# Mutating a minibinder against a bacterial MOSC domain-containing protein

The target, a bacterial MOSC domain-containing protein: MRIEKIAYKEERGQPMLEVATSQISLEAGLAGDISGKPGTRQITLLSADVWQEVCAELSEQVPWTVRRANLLVAGVRFKQSDVGRILHIGDVQIEITRETVPCKLMDAQVSGLLAALNKEWRGGVCGRVVAGGNIEVGDNAHWA

The starting 78-residue minibinder: QDKVFDFVEKMVGEEGAEKLYDEDVYGDVVSVLYDFALEKGFMERNPPSLSAFLNAENLRELGEYPELRELLKEALSQ

The target site combined a basic patch (K9, R12, R41, R68, R98), a largely hydrophobic stretch from V101 to M106, and a region around Q80 and W121. The binder met it mainly with helix 3 and the loop that follows. All structures and binding effects here were computed, and none was measured in a laboratory.

## Trial 1: D22S+V25Y

The binder's loop residue D22 hydrogen-bonded to the backbone of target G13, and V25 in helix 3 rested against target R12. Grafting D22S+V25Y onto the starting design left its predicted grip about unchanged. S22 lost the hydrogen bond and Y25 still lay against R12, suggesting that neither original side chain was essential. The starting design remained the running best.

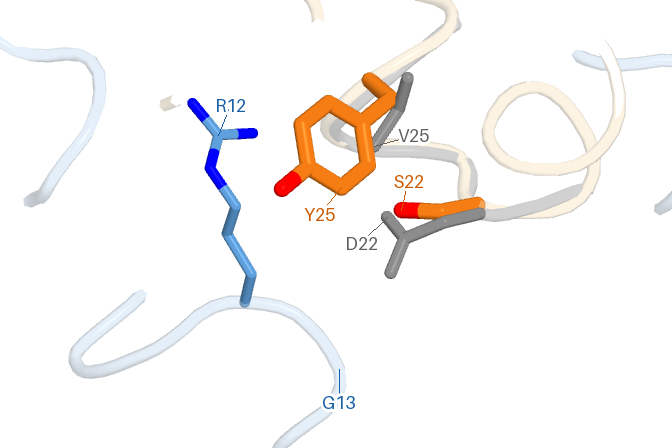
D22S+V25Y near target R12 and G13, with old side chains gray, new ones orange and target residues blue. The close-ups each come from a single predicted structure, whose polar contacts are dashed; only those that persist from model to model count as bonds in the text.

## Trial 2: D28H+R45K

D28 in helix 3 formed salt bridges with target R12 and R41, while the binder's loop residue R45 had no steady contact. The binder bearing D28H+R45K was predicted to underperform the running best. H28 only grazed R41, and K45 stayed unengaged. Removing the negative charge that paired with both arginines was the likelier cause.

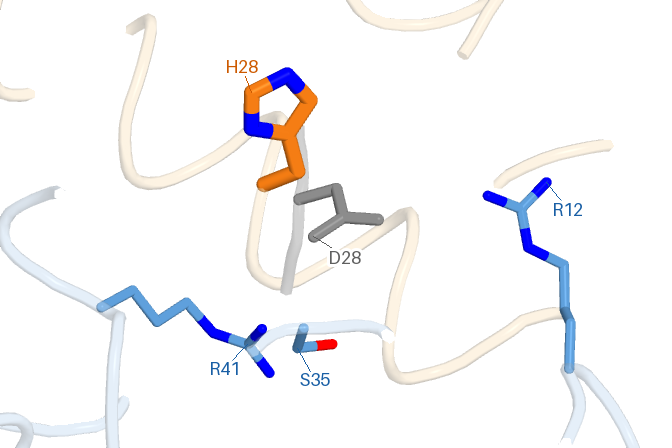
D28H beside target R12, S35 and R41.

## Trial 3: E23Y+S31E

In helix 3, E23 formed a salt bridge with target R67, leaned on R68 and hydrogen-bonded to the C103 backbone. Binder S31 hydrogen-bonded to target R98. If E23Y+S31E were made, the prediction indicated, binding would be severely compromised. Y23 reached target L105, M106 and Q109 but gave up R67 and C103, while E31 merely brushed its neighbors. The new contacts apparently did not repay the lost polar ones, though either mutation could have been responsible.

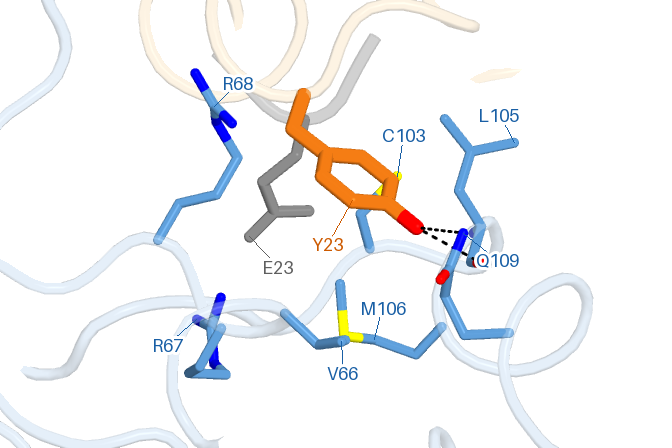
E23Y among target R67, R68, C103, L105, M106 and Q109.

## Trial 4: D24Q+Y26I

Also in helix 3, D24 formed salt bridges with target K9 and R68 and touched R12, while Y26 sat against target C103. For the D24Q+Y26I variant, predicted binding deteriorated sharply. Neither new residue could be placed reliably, so blaming the lost charge or the lost ring would be a guess.

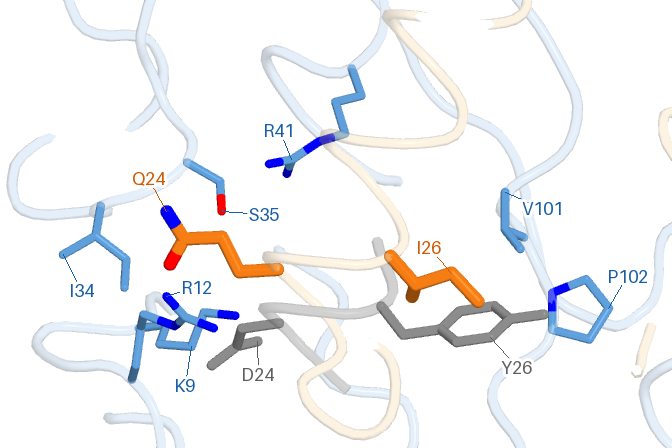
D24Q+Y26I with target K9, R12, R41, V101 and P102.

## Trial 5: E23P+E44P

Binder E23 engaged target R67, R68 and C103, whereas E44 lay in a binder loop with no lasting contact. Grafting E23P+E44P onto the running best improved its modelled grip, and both mutations were carried forward. P23 nestled against R68 and C103, P44 remained unengaged, and binder D35 gained a hydrogen bond to target T40. Proline restricts the backbone and often suits the start of a helix, so stiffening at either position may have outweighed the lost salt bridge.

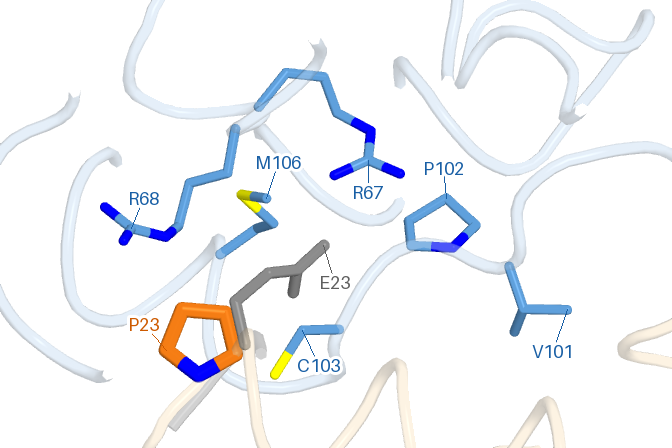
E23P with target R67, R68, C103 and M106.

## Trial 6: Y21K+D28E

Y21 in helix 2 lay against target L105, and binder D28 bridged target R12 and R41. The binder bearing Y21K+D28E underperformed the running best in the prediction. K21 still touched L105, but E28 paired with target K37 and R41, abandoning R12. The longer acid may have carried its charge to a less useful spot, although losing the aromatic ring could also have hurt.

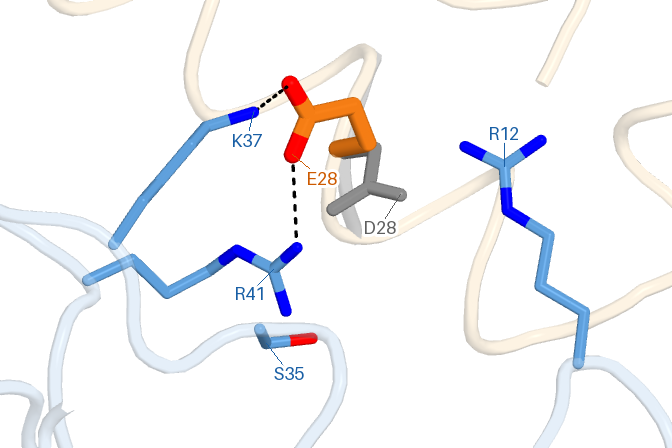
D28E with target R12, K37 and R41.

## Trial 7: L50R+Q78E

The binder's loop residue L50 contacted target R98, E99 and V101, with a backbone hydrogen bond to E99. Its terminal Q78 skimmed target R12 and K37. Had L50R+Q78E been made, binding would be expected to suffer. R50 kept the backbone bond and added a salt bridge to E99 and a hydrogen bond to target N118, while E78 settled against R12. However, R50 no longer touched R98, and binder N46 lost a hydrogen bond to target Q80, hinting that arginine disturbed the loop's fit.

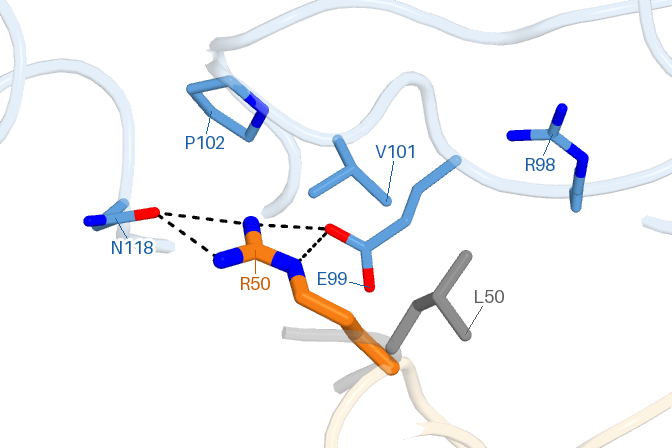
L50R near target R98, E99, V101 and N118.

## Trial 8: S31D+Y34H

On helix 3, S31 hydrogen-bonded to target R98, and Y34 rested on target T40 and R98. For the S31D+Y34H variant, computed binding improved, making it the running best. D31 formed salt bridges with target R41 and R98, while H34 kept the tyrosine's partners. Binder P23 and Y26 also picked up target M106 and L105, respectively. A short acid between two arginines was a plausible explanation, but its effect was not separated from that of Y34H.

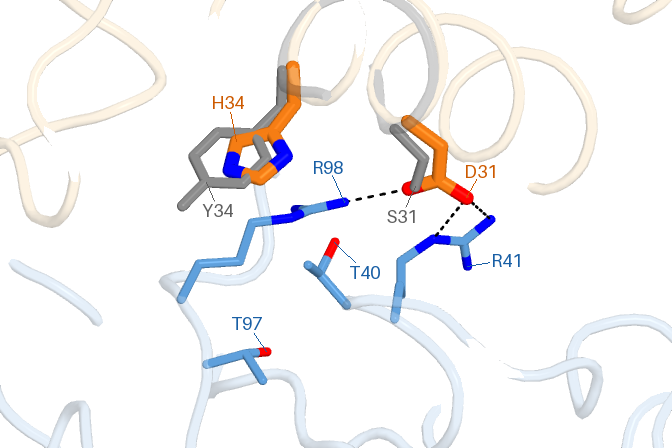
S31D+Y34H facing target T40, R41 and R98.

## Trial 9: D22S+D24N

Binder D22 now only brushed target R12 and G13. Binder D24 touched R12, hydrogen-bonded to the G13 backbone and formed a salt bridge with target R68. Grafting D22S+D24N onto the running best greatly loosened its predicted grip. S22 stayed peripheral, while N24 switched to hydrogen bonds with target K9 and S35. Since D22S had been tolerated in trial 1, neutralizing D24 was the stronger suspect: an amide resembles the acid in shape but cannot form a salt bridge.

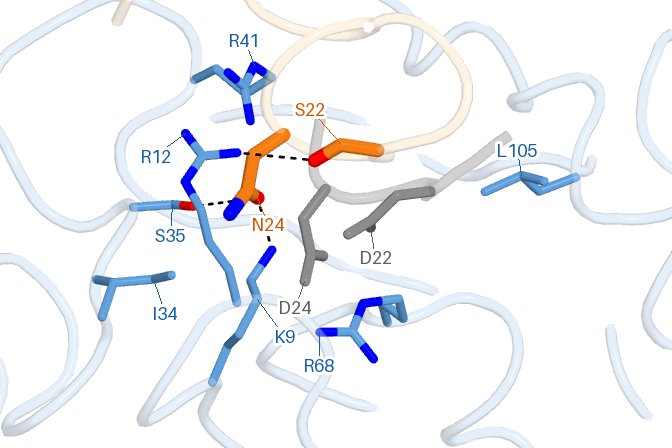
D22S+D24N with target K9, R12, S35 and R68.

## Trial 10: D28E+L54F

Binder D28 still paired with target R12 and R41, and L54, in a binder loop, had no stable contact. The binder bearing D28E+L54F was predicted to fall far short of the running best. E28 scarcely reached target K37 and R41, and F54 gained no partner. As in trial 6, glutamate lost R12, suggesting that length mattered as well as charge. The bulkier F54 might also have strained the binder's fold.

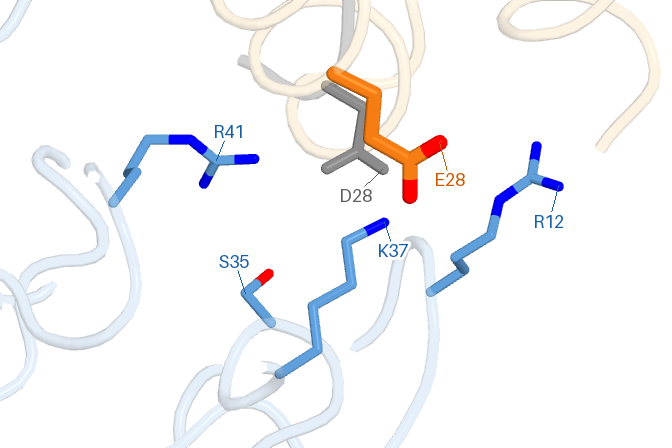
D28E alongside target R12, S35, K37 and R41.

## Trial 11: S49Y+L50I

In the binder's loop, S49 grazed target E99, while L50 lay on target R98 and V101 and bonded to E99 through its backbone. If S49Y+L50I were made, modelled binding would be essentially untouched. Y49 remained marginal, and I50 preserved the leucine's contacts, so an aliphatic side chain of the same size seemed sufficient. Neither mutation was kept.

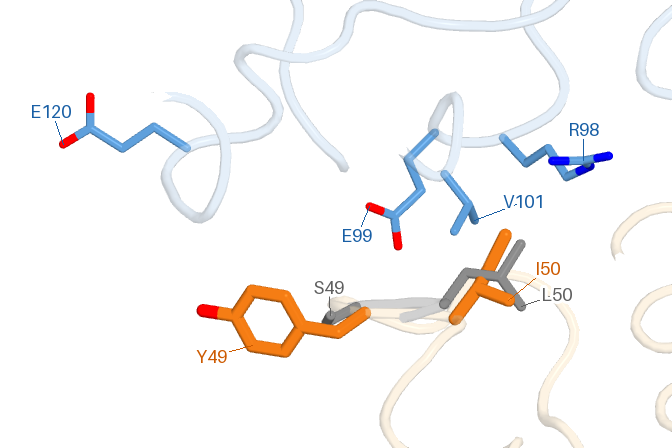
S49Y+L50I beside target R98, E99 and V101.

## Trial 12: F5W+D22Q

F5 in helix 1 leaned on target L105, and binder D22 lightly touched target R12 and G13. For the F5W+D22Q variant, predicted binding deteriorated. W5 held no steady contact, Q22 only skimmed L105, and binder P23 lost target R68 and M106. The larger ring may have fitted poorly and shifted nearby packing, though D22Q could have contributed.

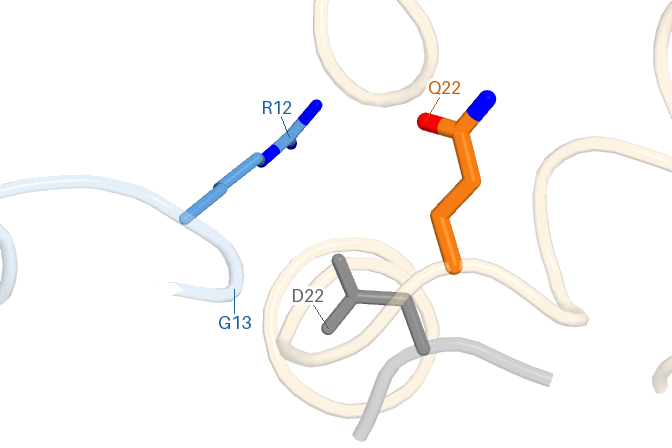
D22Q near target R12 and G13.

## Trial 13: G27Q+S77Q

The backbone of G27 in helix 3 hydrogen-bonded to target R41, and S77 in helix 5 just reached target R12. Grafting G27Q+S77Q onto the running best left its computed grip much the same, and the pair was dropped. Q27 lay along R41 and hydrogen-bonded to the backbone of target V101, while Q77 stayed marginal. Position 27 apparently had room for a side chain, with one hydrogen bond replacing another.

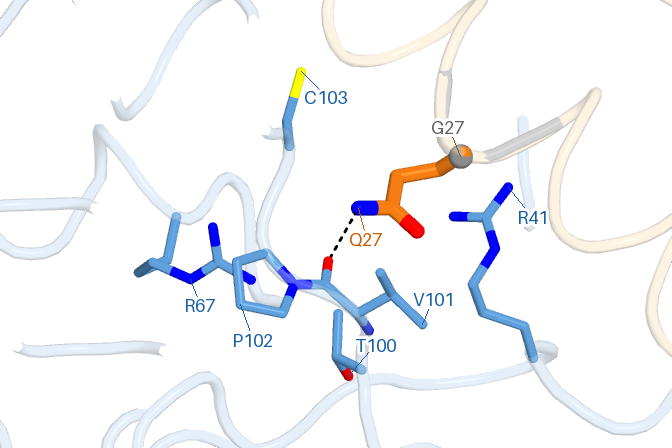
G27Q with target R41, V101, P102 and C103.

## Trial 14: P23I+L50Q

Binder P23 sat against target R68, C103 and M106, and binder L50 against target R98 and V101. The binder bearing P23I+L50Q was predicted to underperform the running best by a wide margin. Both new residues kept those partners, so their own contacts did not explain the drop. Elsewhere, binder D2, F5 and Y26 all lost target L105, perhaps reflecting a shift caused by losing proline's rigidity or leucine's nonpolar character.

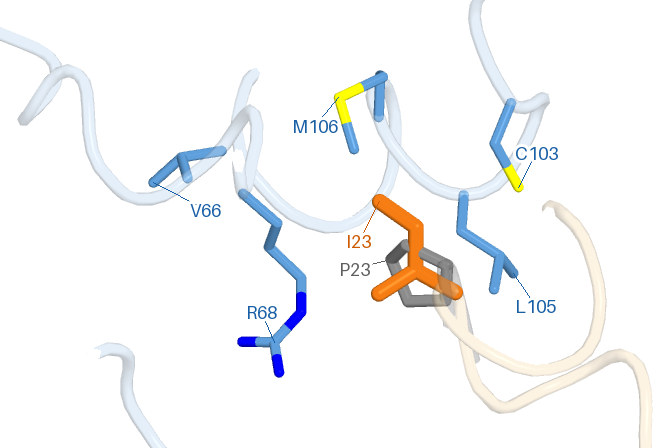
P23I among target R68, C103, L105 and M106.

## Trial 15: N46D+A75E

The binder's loop residue N46 hydrogen-bonded with target Q80 and touched V83, while the backbone of A75 in helix 5 bonded to target R12. If N46D+A75E were made, the prediction suggested, binding would be compromised. E75 gained a salt bridge to R12, but D46 lost Q80, and binder P48 and L50 lost their backbone bonds to target W121 and E99. Unsettling the loop probably cost more than the new charge pair returned.

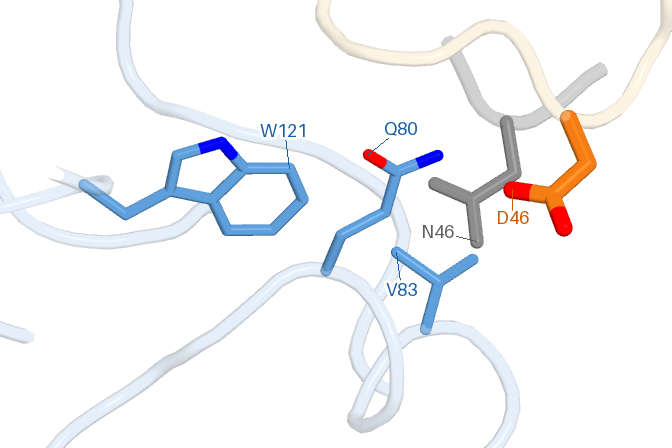
N46D near target Q80, V83 and W121.

## Trial 16: Y26Q+L50W

Binder Y26 spanned target P102, C103 and L105, and binder L50 rested on target R98 and V101. For the Y26Q+L50W variant, modelled binding deteriorated steeply. Q26 retained only C103, W50 lost R98, and binder D2, F5 and Y21 all came away from L105. A polar amide probably covered this hydrophobic stretch less well than a ring, and tryptophan may have been too bulky for position 50.

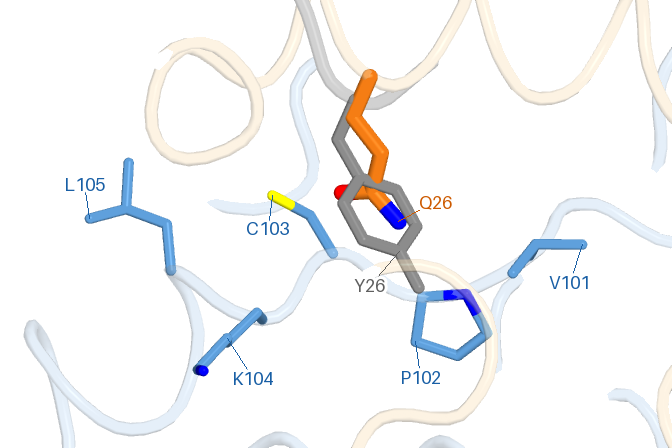
Y26Q beside target P102, C103, K104 and L105.

## The final design: E23P+S31D+Y34H+E44P

The overall best came from trial 8 and included the mutations of trial 5. It was predicted to bind far better than the starting design, with a confidently modelled interface.

Final sequence: QDKVFDFVEKMVGEEGAEKLYDPDVYGDVVDVLHDFALEKGFMPRNPPSLSAFLNAENLRELGEYPELRELLKEALSQ

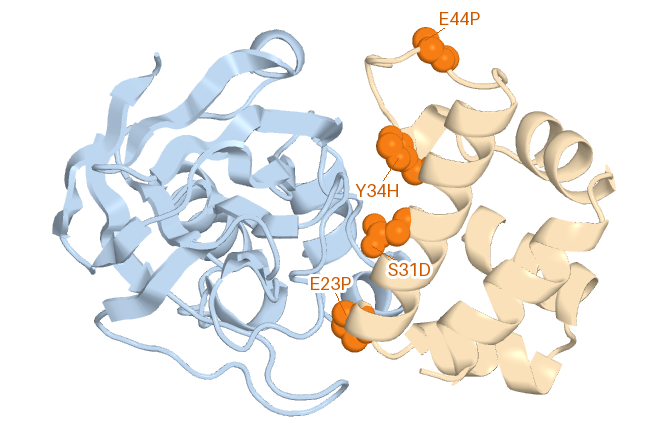
The final complex, with the target pale blue, the binder pale orange and the side chains of E23P+S31D+Y34H+E44P as orange spheres.

## What this target wants from a binder

Because mutations came in pairs, preferences at single positions remain inferences. The predictions favored short acids along helix 3: D24 facing target R68, D28 between target R12 and R41, and D31 between target R41 and R98. Every variant that neutralized position 24 or 28, or put glutamate at 28 or 31, fared worse.

Over the target's V101 to M106 stretch, they favored proline at binder position 23, the aromatic rings of F5, Y21 and Y26 around target L105, and leucine or isoleucine at binder position 50. In the loop, they favored keeping N46 against target Q80, along with the backbone bonds from binder P48 and L50 to target W121 and E99. Binder positions 25, 27, 49 and 77 appeared more forgiving.

The predictions argued against tyrosine or isoleucine at 23, polar or oversized residues at 50, and adding a salt bridge at the expense of the loop's existing hydrogen bonds.